Reading a nanobody interface with a KTSC domain, mutation by mutation

The target is a KTSC domain-containing protein from Pontibacillus, and the sequence used here may be just one domain of it. The site spans a helical face running from E46 to V54 and a stretch near the N-terminus.

Target sequence: MVQTTQFDQRKWNLKTFDKIGYDHDEKRLYIFYLNGSIVEFSNIEEGMVFQFIVSINKESFVKDTFYRYFLNRVIYKEASLSC

The binder is a 126-residue nanobody, which starts as: QVQLVESGGGLVQAGDSLRLSCAASGRNLGDKAVAWFRQAPGKEREFVAAIKLSTGSTHYADSVRGRFTISKDNAKNTVNLRMNSLKSEDTAIYYCAAYPYLSSYSGQLRPDDFYWGQGTQVTVSS

Numbering is sequential along each chain and follows no antibody scheme. All structures are computed, and every statement about binding comes from a prediction of the interface, with nothing measured. Each trial mutates the current lead, the best design so far, and is compared with it.

What happens with A50W, in the binder's CDR2? Result: predicted affinity is much lower. The binder's A50 rests against the target's F50, and with tryptophan there the model finds no reliable way to dock the two proteins. The large ring probably takes up space that F50 needs.

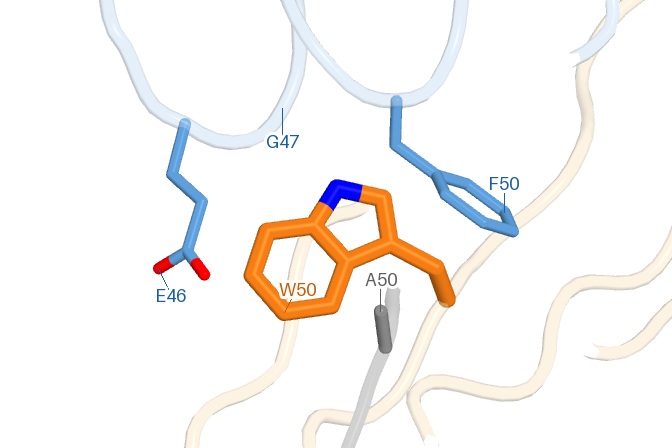
A50W near the target's E46, G47 and F50, with the old side chain gray, the new one orange and target residues blue. The close-ups each come from a single predicted structure, whose polar contacts are dashed; only those that persist from model to model count as bonds in the text.

How do L109I and R110S fare together in CDR3? Result: predicted affinity is higher, and this becomes the current lead. Isoleucine keeps the backbone hydrogen bonds to the target's Q6, D8 and W12 and adds packing on T5. Serine gives up arginine's contact with D8 but still meets K11. Elsewhere, the binder's S103 gains a backbone hydrogen bond with T4, and its D112 forms a salt bridge with K11. Removing a positive charge beside that lysine may help, though the two mutations cannot be judged separately.

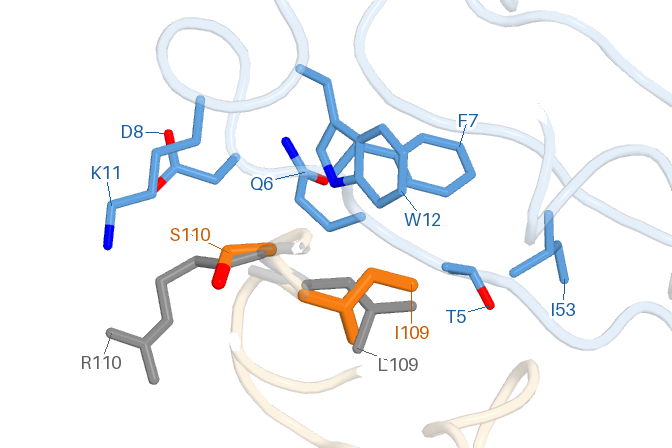
L109I and R110S with the target's T5, Q6, F7, D8, K11, W12 and I53.

What about K52H in CDR2 with S110W in CDR3? Result: the pair gives much lower predicted affinity, and no dependable pose emerges. K52 forms a salt bridge with the target's E46 and lies against F50, and a shorter, mostly neutral histidine is unlikely to replace that bridge. Tryptophan may also crowd the target's K11.

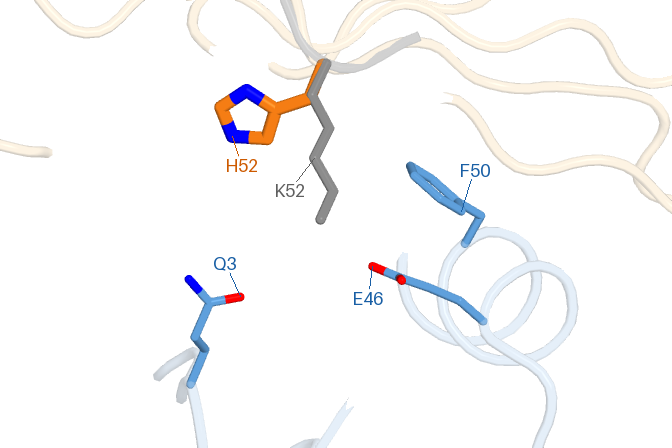
K52H, laid onto the earlier design's pose, with the target's Q3, E46 and F50.

What does F114I do in CDR3? Result: predicted affinity rises, so the mutation is carried forward. Phenylalanine touches the target's W12, I53 and V54, while isoleucine keeps W12 and V54. The binder's F47, H59 and I109 also shed some packing. A compact, branched side chain may fit this hydrophobic patch better, but the contacts do not explain the gain.

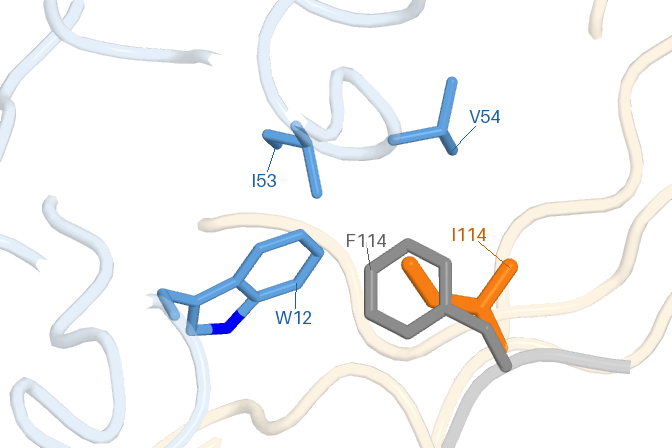
F114I beside the target's W12, I53 and V54.

How does the design respond to Y101W and L102W in CDR3? Result: predicted affinity is lower. W101 covers the target's E46, V49, F50 and I53 as tyrosine does, but loses the hydrogen bond to E46. W102 extends its packing to I20 and V49 while losing leucine's backbone hydrogen bond to T5. The extra surface apparently does not make up for those losses.

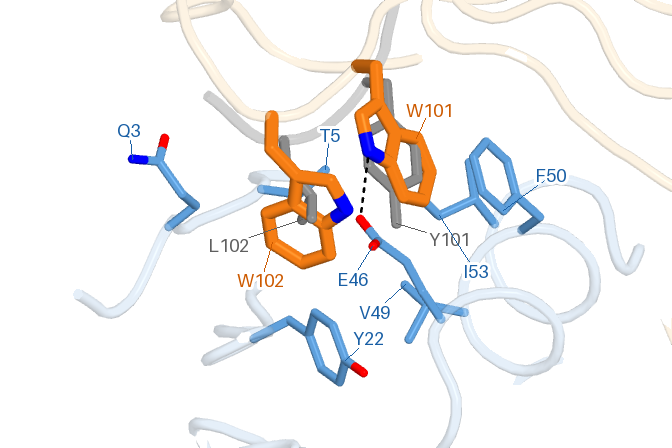
Y101W and L102W with the target's Q3, T5, Y22, E46, V49, F50 and I53.

What comes of Q108R with D112F, both in CDR3? Result: predicted affinity is about the same, and the current lead stays. Arginine keeps the packing on the target's Q6, F7 and D8, adding a hydrogen bond to the F7 backbone and a salt bridge with D18. Phenylalanine touches K11 but cannot keep aspartate's salt bridge to it. The gain and loss may cancel.

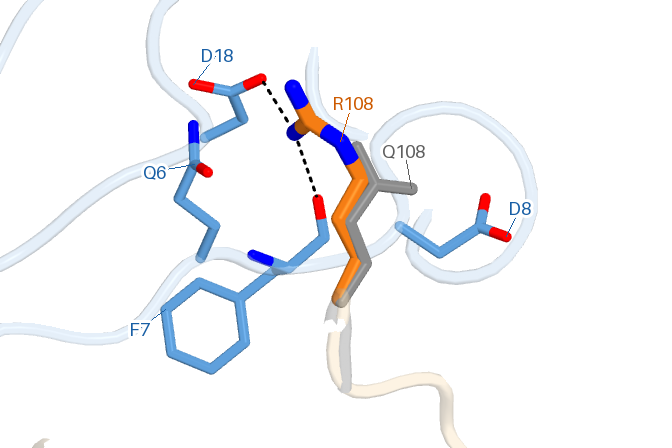
Q108R with the target's Q6, F7, D8 and D18.

What is the effect of P100G and Y101F in CDR3? Result: a large drop in predicted affinity. Phenylalanine preserves tyrosine's packing but lacks the hydroxyl that bonds to the target's E46. P100 only grazes I53, and glycine makes no lasting contact. Proline restricts the backbone while glycine frees it, so the loop may also lose its shape.

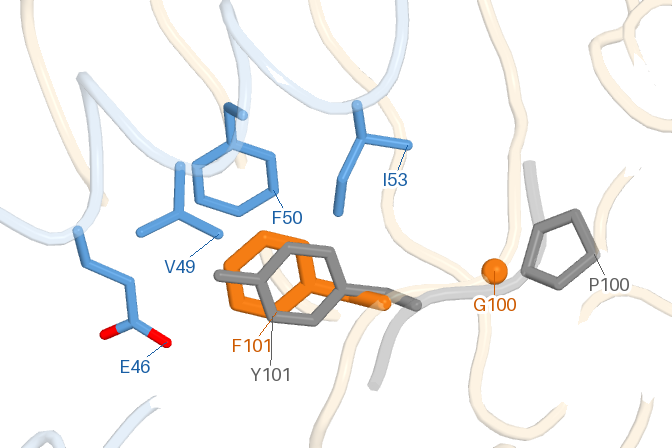
P100G and Y101F near the target's E46, V49, F50 and I53.

And Y101F paired with P111R in CDR3? Result: predicted affinity falls. The ring at 101 again keeps its packing and loses the E46 hydrogen bond. P111 lies against the target's K11 and W12, whereas arginine retains only W12, perhaps because its charge disfavors a neighboring lysine.

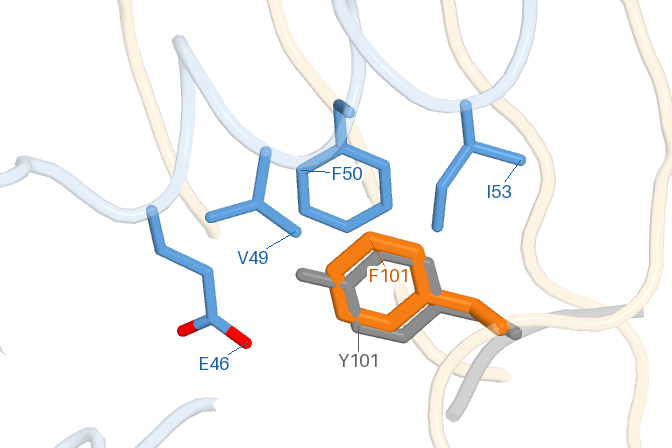
Y101F against the target's E46, V49, F50 and I53.

Where does Y101W with L102V leave the design? Result: with lower predicted affinity. Tryptophan again packs on the helix without bonding to E46. Leucine at 102 reaches the target's Q3, T4 and Y22, but the shorter valine only brushes Q3, so both positions give something up.

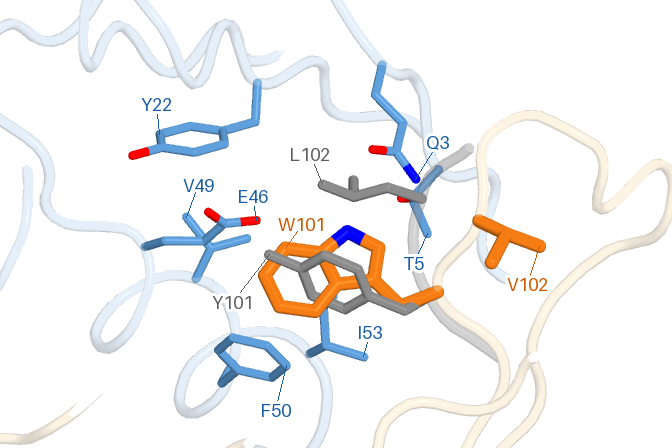
Y101W and L102V with the target's Q3, T5, Y22, E46, V49, F50 and I53.

How does H59F in CDR2 combine with Y101F? Result: predicted affinity comes out lower. F59 keeps histidine's contact with the target's F50 and also touches E46, while F101 loses the hydrogen bond to E46. That loss is common to all the ring swaps at 101, which suggests the hydroxyl matters, although each swap comes with a second mutation.

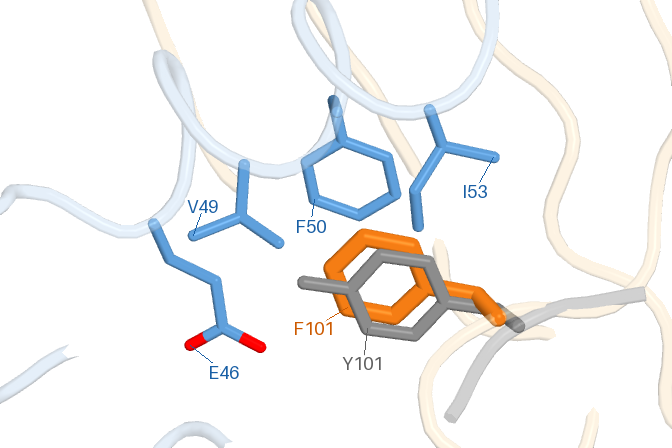
Y101F with the target's E46, V49, F50 and I53.

What do Y99E and D112G do in CDR3? Result: predicted affinity is much lower. Y99 hydrogen-bonds to the backbone of the target's F50 and packs on F50, I53 and V54. Glutamate keeps only the F50 packing and brings a charge to a hydrophobic surface. Glycine at 112 loses the K11 salt bridge, and the binder's S110 slips off K11 too.

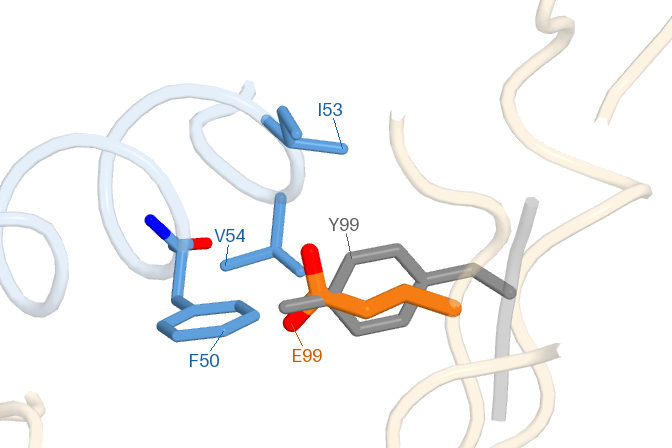
Y99E beside the target's F50, I53 and V54.

What if the mutations are Y101V and L102V? Result: predicted affinity drops sharply. V101 has no stable contact with the target, and V102 just skims T4. The fall is larger than with Y101W and L102V, which suggests that a ring at 101 is valuable even without the E46 hydrogen bond.

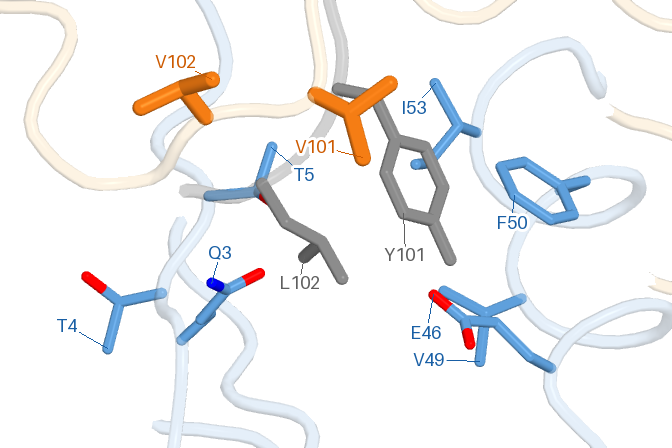
Y101V and L102V with the target's Q3, T4, T5, E46, V49, F50 and I53.

How do A50V and S110N perform? Result: much lower predicted affinity. Valine still touches the target's F50, and asparagine still touches K11. However, the binder's F47, K52 and H59 all lose their packing on F50. Together with A50W, this suggests that extra bulk at binder position 50 keeps the target's ring from settling among its neighbors.

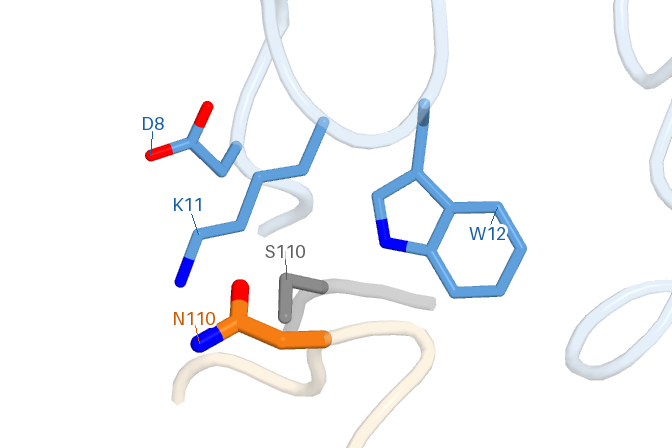
S110N near the target's D8, K11 and W12.

What does I114L change? Result: predicted affinity is lower. Leucine touches the target's W12 and V54 just as isoleucine does, so the contacts offer no explanation. The side chains are the same size but branch at different carbons, and isoleucine's shape may suit this spot better.

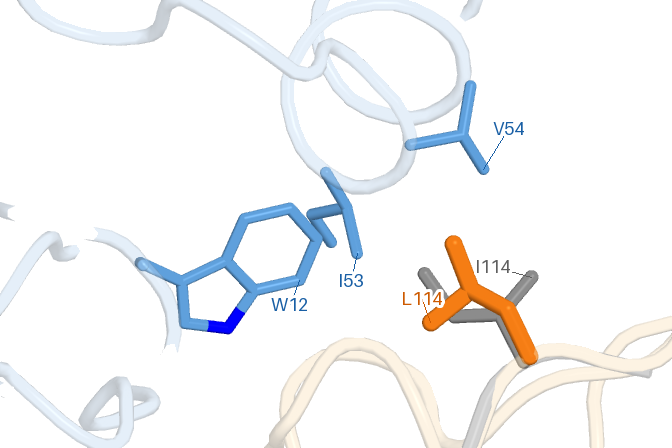
I114L with the target's W12, I53 and V54.

What follows from S103G and Q108I in CDR3? Result: predicted affinity is higher, making this the current lead. Isoleucine meets the same Q6, F7 and D8 on the target as glutamine, while glycine keeps only a faint contact with Q3. The binder's H59 regains packing on E46, and I109 regains it on F7. A more hydrophobic residue beside F7 or a freer backbone at 103 could be responsible.

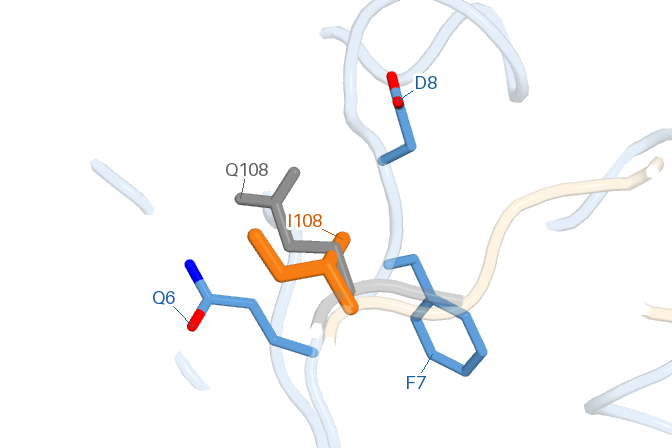
Q108I against the target's Q6, F7 and D8.

How does A33L in CDR1 fare with Y99R? Result: predicted affinity falls a long way. Leucine still touches the target's F50, but arginine loses tyrosine's hydrogen bond and its contact with V54. The binder's F47 and A50 come off F50, and R45 loses its backbone hydrogen bond to Q51. Crowding at 33 and charge at 99 are both plausible causes.

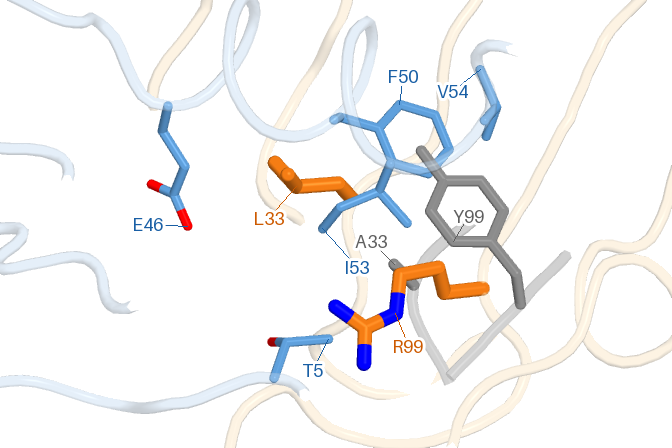
A33L and Y99R with the target's T5, E46, F50, I53 and V54.

What does A33N do alone? Result: predicted affinity is much lower. Alanine packs on the target's F50, while asparagine holds no consistent contact. The binder's Y101 also loses its hydrogen bond to E46 and its packing on E46 and V49. A larger, polar residue here seems to disturb the surrounding fit.

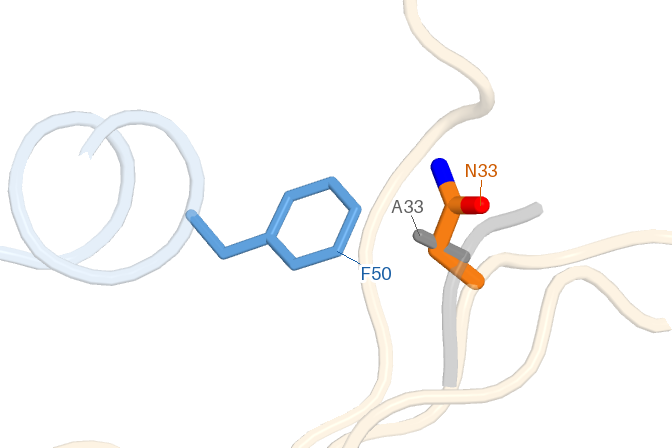
A33N beside the target's F50.

What happens when A33L is combined with L102N? Result: the design has much lower predicted affinity. L33 touches the target's F50, but asparagine loses leucine's packing on Q3, T4 and T5. In the framework, F37 and R45 lose Q51, and F47 loses G47. As before, enlarging residue 33 coincides with disruption across the helix, though L102N may contribute.

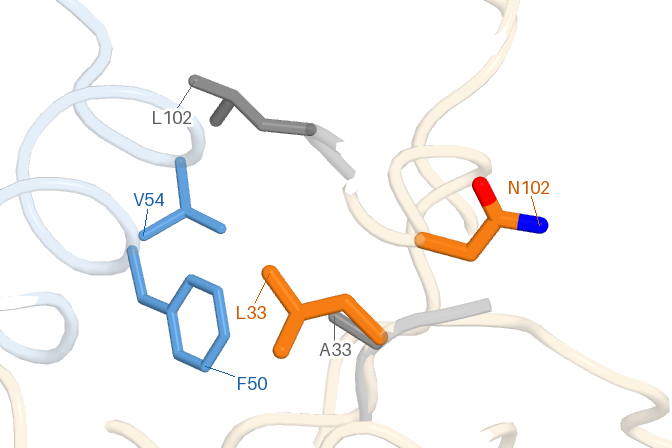
A33L and L102N near the target's F50 and V54, with the old binder laid onto the new pose.

And L102I by itself? Result: predicted affinity is essentially unchanged, so leucine stays. Isoleucine keeps the target's Q3, T4 and T5 and also reaches I20, G21 and Y22. Either side chain seems to serve, and touching more residues brings no predicted benefit.

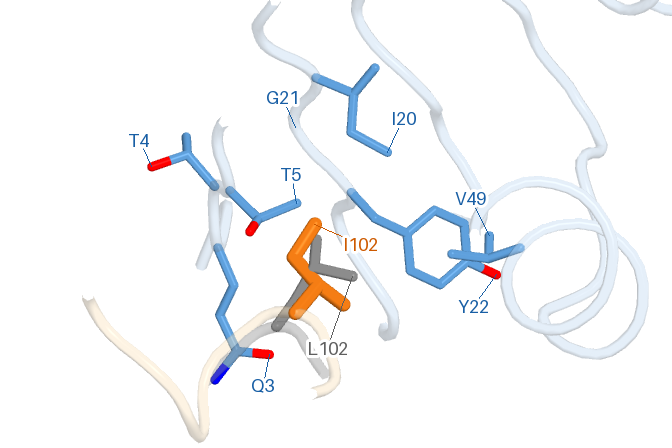
L102I with the target's Q3, T4, T5, I20, G21, Y22 and V49.

The best design overall carries S103G, Q108I, L109I, R110S and F114I, all in CDR3. Its modelled interface is confident, and its predicted affinity is much higher than that of the starting nanobody.

Final sequence: QVQLVESGGGLVQAGDSLRLSCAASGRNLGDKAVAWFRQAPGKEREFVAAIKLSTGSTHYADSVRGRFTISKDNAKNTVNLRMNSLKSEDTAIYYCAAYPYLGSYSGIISPDDIYWGQGTQVTVSS

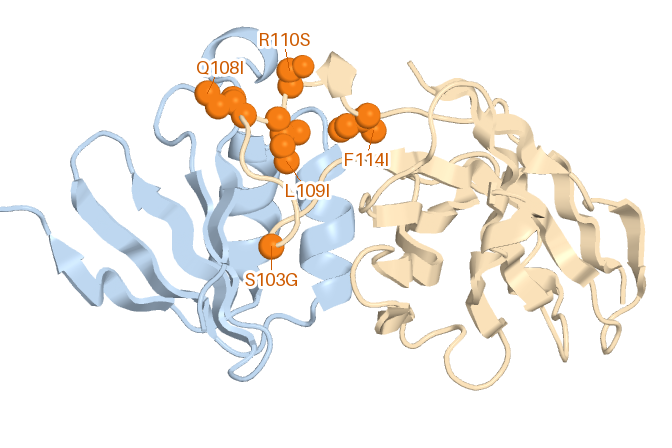
The final complex, with the target pale blue, the binder pale orange and side chains that differ from the start as orange spheres.

The predictions favor a binder that leaves room for the target's F50. That means alanine at binder positions 33 and 50, with F47, K52 and H59 around the ring and K52 paired with E46. They favor tyrosines at 99 and 101, whose rings cover the helix while hydrogen-bonding to the F50 backbone and to E46. Framework residues F37, R45 and W116 complete this face at Q51 and V54.

Along the target's N-terminal stretch, the predictions favor leucine or isoleucine at binder position 102 and a backbone at 109 that bonds to Q6 and D8. Isoleucine at 114 is preferred against W12 and V54. Isoleucines at 108 and 109, glycine at 103 and serine at 110 belong to the best design, though their support comes only from paired mutations. The same caution applies to keeping P100, P111 and D112.

The changes to avoid, on these predictions, are added bulk at 33 or 50, charge at 99, loss of the ring or hydroxyl at 101, and a short or polar side chain at 102.